# Reading an antibody interface with ribosomal protein bS6

The target is small ribosomal subunit protein bS6 from Chloroflexota: MNGANERQYELVYILRPQLDEAGINSFDARLCEAITAQGGHDIATELWGKRTLAYPINRQYEGYYILHRFQMPPTGTEEVERLLRYSEDVMRFLLMRRDE

The starting antibody Fv, its heavy (HC) and light (LC) chains each numbered sequentially, is: VH: QVQLVQSGAEVKKPGSSVKVSCKASGYSFSLSYIHWVRQAPGQGLEWMGIINDLLVLLYYNQRFKGRVTITADESTSTAYMELSSLRSEDTAVYYCARQELFYPEDVYWGQGTLVTVSS VL: DIVMTQTPLSLSVTPGQPASISCRSSQSLLNIFGNNDLHWYLQKPGQSPQLLIYKASNRVSGVPDRFSGSGSGTDFTLKISRVEAEDVGVYYCMQSRQMPYTFGQGTKLEIK

Every structure and outcome here is computed, and none has been confirmed by experiment.

## The tip of CDR-H3

In the starting design, our first incumbent, HC Y103 hydrogen-bonds to target Q8 and lies against R69 and R98, while HC P104 rests on target E46. Does predicted binding drop with HC Y103S/P104A?

Yes, it drops, and the variant cannot be placed reliably. Serine probably lacks tyrosine's reach, and alanine may loosen a loop that proline stiffens, but either mutation could be responsible.

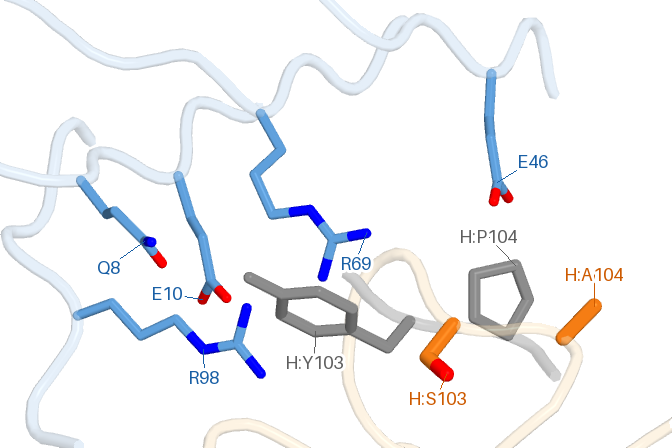
HC Y103S/P104A, with old side chains in gray, new ones in orange, and target Q8, E10, E46, R69 and R98 in blue. Throughout, dashed lines are the polar contacts of just the one model drawn; the description keeps to bonds found in a majority of the models.

Next door, HC F102 nestles among target E10, L11, V12, L67, R69 and M96, and its backbone hydrogen-bonds to R69. Would HC F102W make the binder better?

Probably not; it looks worse. No dependable contacts emerge, though the larger indole may fit poorly against these strands.

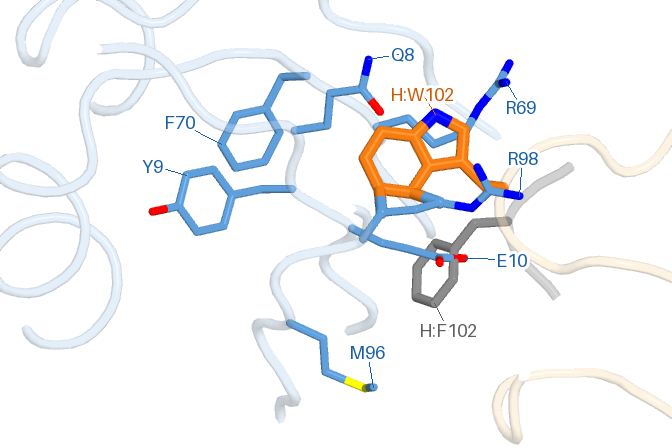
HC F102W among target residues including E10, R69, M96 and R98.

HC F102D puts a short carboxylate in place of the same ring. Does this variant hold the target more tightly?

Seemingly not; its predicted grip loosens. Its position is uncertain, but aspartate would give up nonpolar surface and bring a negative charge near target E10.

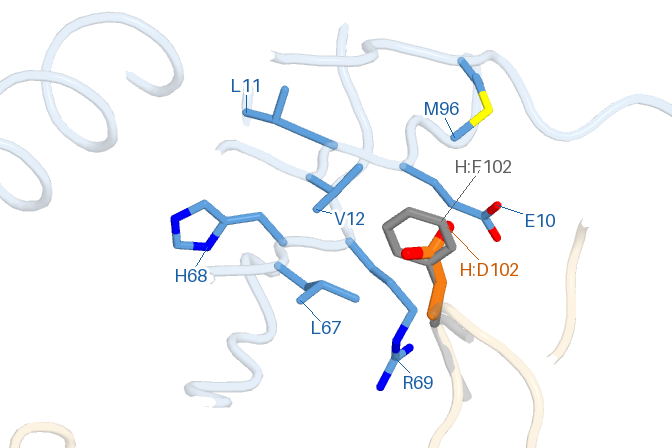
HC F102D laid onto the incumbent's pose, near target E10, V12, L67, R69 and M96.

## CDR-H2 and the other loops on the target's strands

LC K55 in CDR-L2 forms a salt bridge with target E46, and LC S96 in CDR-L3 just grazes target R51. How would you characterise the effect of LC K55N/S96E?

It is unfavourable: computed binding suffers, with no clear arrangement of the complex. Losing the salt bridge is a plausible cause, although the added glutamate may also matter.

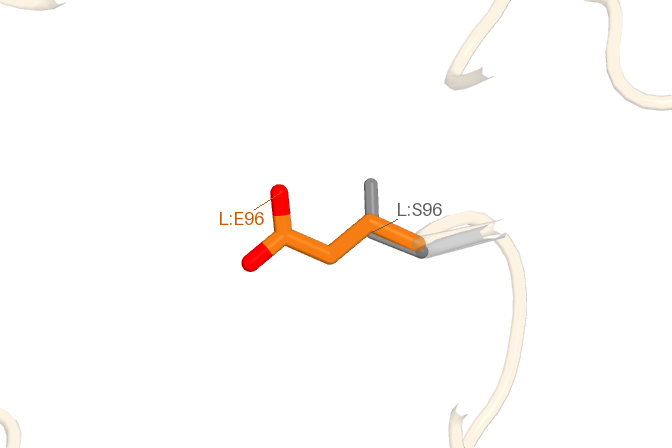
LC S96E laid onto the incumbent's pose, with no target residue close enough to draw.

In CDR-H2, HC L55 contacts target V12 and W48 and makes a backbone hydrogen bond to Y65. HC V56 lies along target L53, A54 and Y55, pairing backbone to backbone with A54. Hypothetically, would HC L55N/V56M make binding worse or better?

Worse, by prediction, and the new contacts are unresolved. Asparagine may be too polar for leucine's surroundings, but methionine's share cannot be separated.

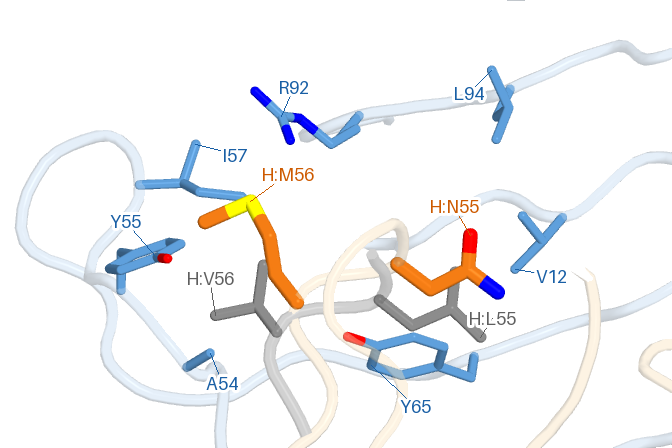
HC L55N/V56M with target V12, A54, Y55, I57, Y65, R92 and L94.

Back in CDR-H3, HC F102Q replaces the ring beside target V12, L67 and M96 with a neutral amide. Does modelled binding drop?

Yes, it drops, again without a trustworthy structure. Since glutamine is uncharged, charge alone is unlikely to explain the losses here. The site seems to prefer a nonpolar group of phenylalanine's size.

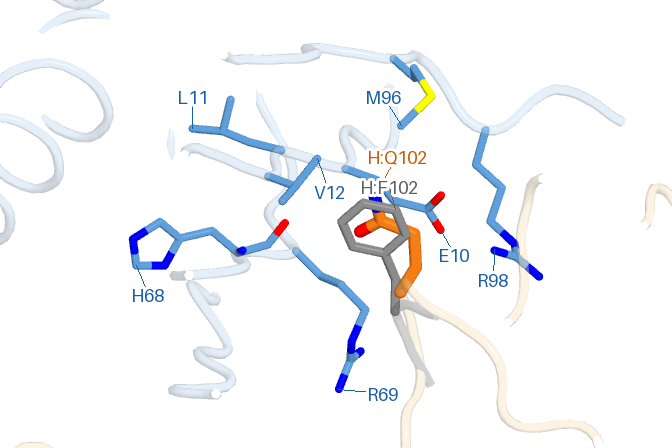
HC F102Q laid onto the incumbent's pose, near target E10, V12, R69 and M96.

HC V56F changes only the valine beside target L53, A54 and Y55. Would it make the binder better?

Probably not; it looks about unchanged, so the incumbent keeps valine. Phenylalanine preserves the backbone bond with target A54 and leans on I57 and R92 instead. That suggests some freedom in the side chain, provided the backbones still pair.

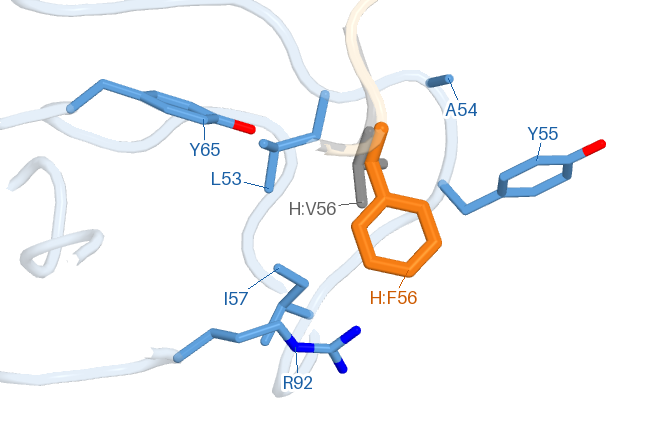
HC V56F with target L53, A54, Y55, I57, Y65 and R92.

## CDR-H3 and the light chain around target L47 and L67

HC L101 in CDR-H3 sits against target W48 and L67. Does the HC L101N variant hold on more tightly?

Seemingly not; its modelled grip loosens. There is no firm geometry to inspect, but an amide between these hydrophobic residues would probably shed water with little in return.

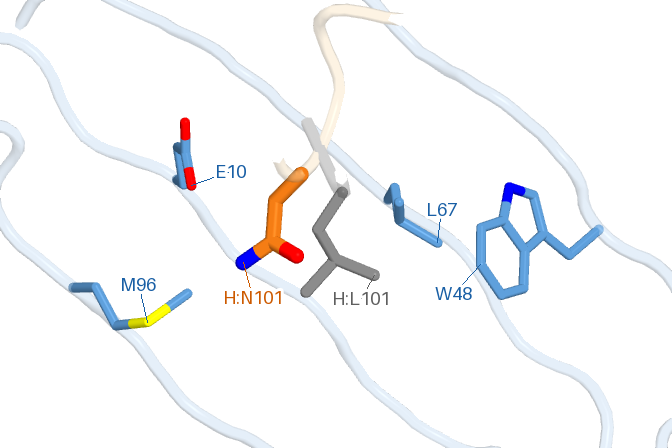
HC L101N with target E10, W48, L67 and M96.

The next step pairs HC L101F, at that same leucine, with LC F33K. In CDR-L1, LC F33 covers target D28, T45, L47 and I66. What is the effect on binding?

The prediction is unfavourable and leaves the docking in doubt. Lysine might pair with target D28, yet would cover L47 and I66 less well than a ring. Crowding at HC 101 is also possible.

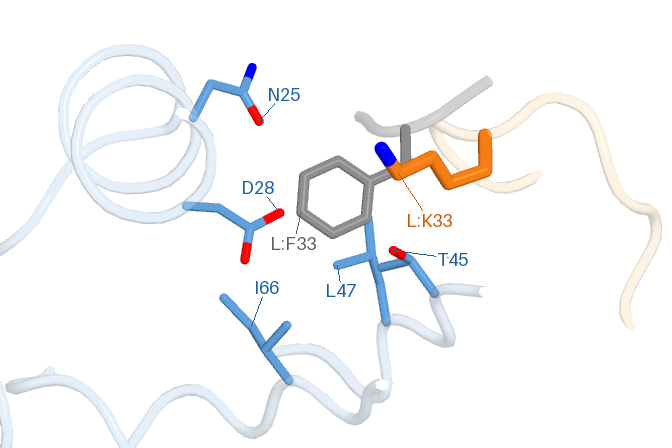
LC F33K with target N25, D28, T45, L47 and I66.

LC R97 in CDR-L3 only brushes target W48 and R51. Would LC R97W make binding worse or better?

It is predicted to be worse. The old contacts are too slight to explain this, and the new ones cannot be read with confidence.

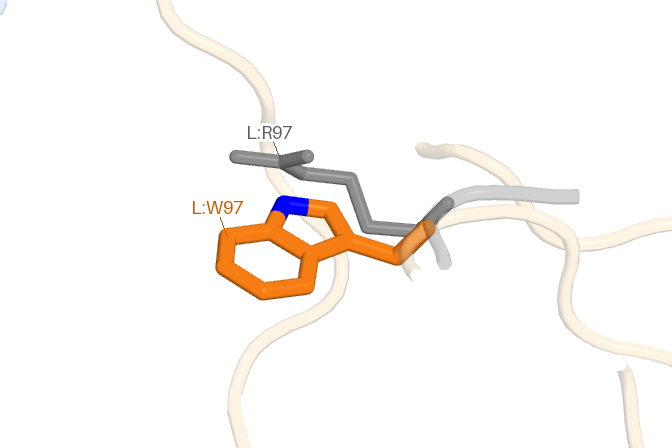
LC R97W, with no target residue near enough to show.

LC R97L gives that lightly engaged position a smaller, aliphatic side chain. Does binding drop?

Yes, computed binding drops, with the placement again unsettled. Both hydrophobic replacements lose, so arginine's charge or its support of the loop may matter indirectly.

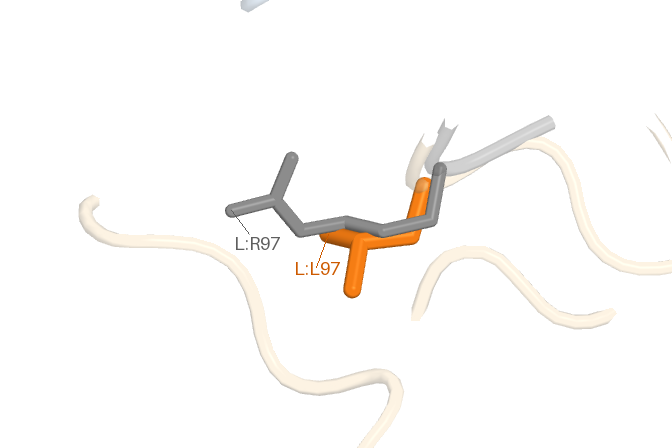
LC R97L, with no target residue within drawing range.

LC D37 in CDR-L1 makes only glancing contact with target L47. Would LC D37G make the binder better?

Probably not; it looks worse and yields no convincing pose. The contacts offer little explanation, though glycine might leave the loop too flexible.

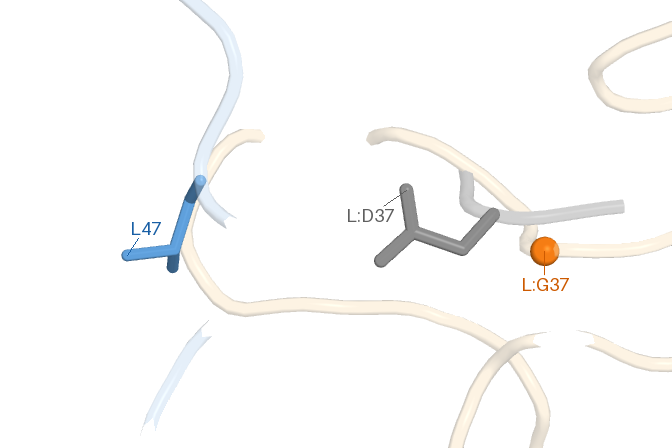
LC D37G beside target L47.

HC L58I/F102P alters both the CDR-H2 leucine that rests on target A54 and the ring beside target V12, L67 and M96. Does this variant grip more tightly?

Seemingly not; its predicted hold weakens, and the starting design remains the incumbent. No reliable structure separates the mutations. Proline is the likelier culprit, since it removes the aromatic ring and backbone NH where other replacements also lose.

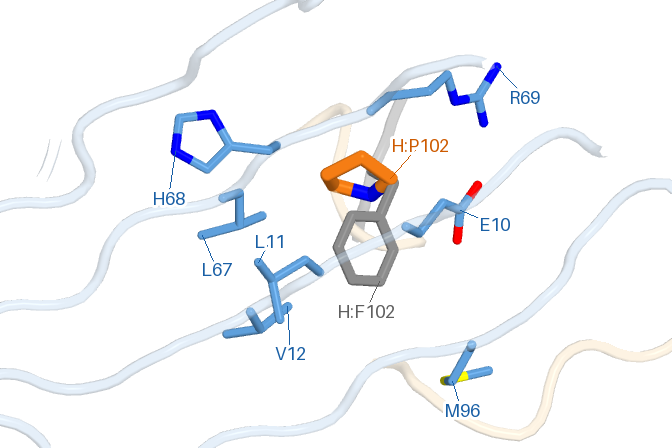
HC F102P with target E10, L11, V12, L67, H68, R69 and M96.

## Around target W48, R51 and T52

LC M99 in CDR-L3 lies against target R51. How would you characterise the effect of LC M99E?

It is favourable: predicted binding improves, and this variant becomes the incumbent. Glutamate still rests on target R51 and adds hydrogen bonds to the side chain and backbone of T52. These bonds, perhaps helped by arginine's nearby positive charge, apparently outweigh losses elsewhere: target R51 gives up its contact with HC L57 and its hydrogen bond with LC Y101.

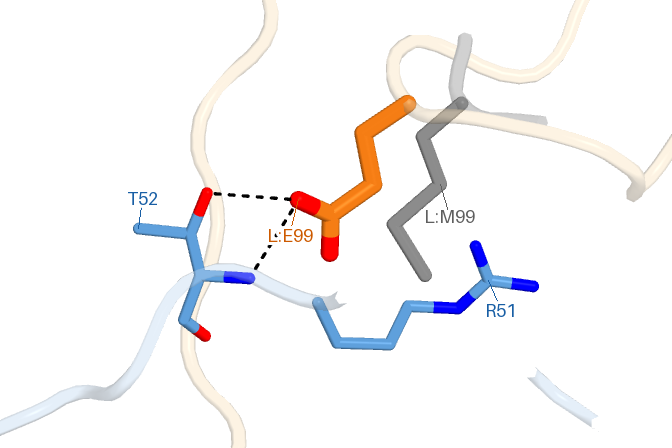
LC M99E with target R51 and T52.

In CDR-H1, HC Y33 presses against target W48. With LC M99E in place, would HC Y33F make binding worse or better?

Far better, in the prediction, so the incumbent now carries both mutations. The ring still meets target W48. Elsewhere, HC L57 and LC Y101 regain their contacts with target R51, while HC V56 loses touch with target L53. Only a hydroxyl has gone; perhaps it is awkward to bury, and its removal lets neighbouring loops settle.

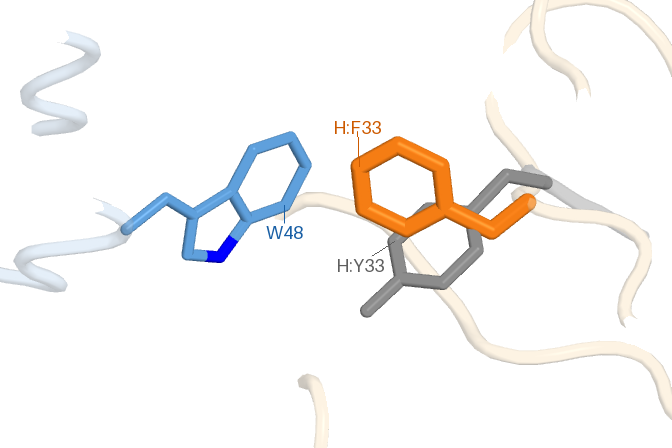
HC Y33F beside target W48.

In this incumbent, HC L101 only skims target W48 and L67, and HC E105, also in CDR-H3, has no steady target contact. Judge HC L101V/E105W: does binding drop?

No, modelled binding climbs, and both mutations are kept. Valine stays in light contact with target W48 and L67, while tryptophan just reaches target E46 and R69. Such faint contacts do not explain the gain. Loop shape or the removal of a negative charge near target E46 could contribute, but neither mutation is tested alone.

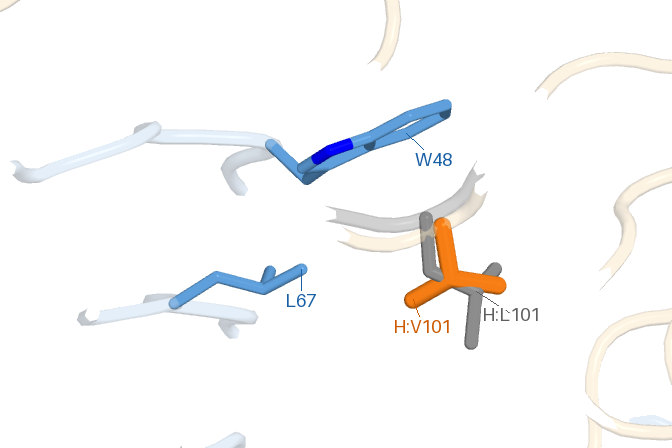
HC L101V with target W48 and L67.

## The whole interface

The best design combines HC Y33F/L101V/E105W with LC M99E. It ranks far above the start, and its interface is confidently predicted.

Its sequence is: VH: QVQLVQSGAEVKKPGSSVKVSCKASGYSFSLSFIHWVRQAPGQGLEWMGIINDLLVLLYYNQRFKGRVTITADESTSTAYMELSSLRSEDTAVYYCARQEVFYPWDVYWGQGTLVTVSS VL: DIVMTQTPLSLSVTPGQPASISCRSSQSLLNIFGNNDLHWYLQKPGQSPQLLIYKASNRVSGVPDRFSGSGSGTDFTLKISRVEAEDVGVYYCMQSRQEPYTFGQGTKLEIK

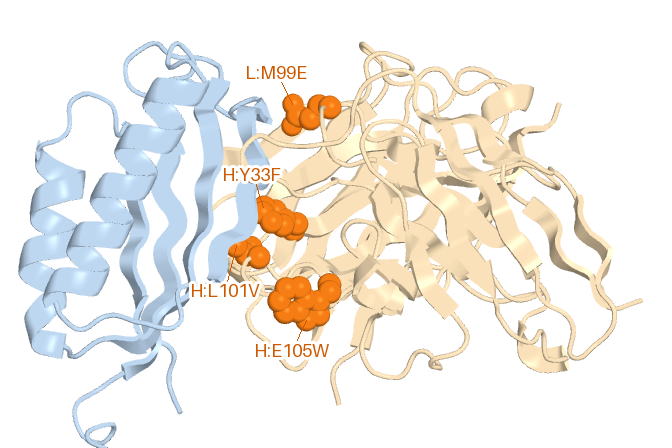
The final complex, with the target in pale blue, the binder in pale orange and side chains that differ from the start as orange spheres.

The predictions favour nonpolar side chains of fitting size across the target's strands. The clearest case is HC F102, beside target V12, L67 and M96, where tryptophan, aspartate and glutamine each do worse. Against target W48, HC 33 strongly prefers phenylalanine to tyrosine. HC 101 appears suited to an aliphatic residue, with valine supported only alongside HC W105. HC 56 accepts valine or phenylalanine, both keeping the backbone bond to target A54.

Polar groups are favoured where they have partners, as LC E99 does at target R51 and T52. The best design also retains the salt bridge from LC K55 to target E46 and the packing of HC L55, HC Y103, HC P104 and LC F33, although these are tested only in paired mutations.

The predictions argue against asparagine at HC 101, tryptophan or leucine at LC 97, and glycine at LC 37. Those light-chain positions hardly meet the target in the starting design, so slight contact is no assurance that a residue is free to change.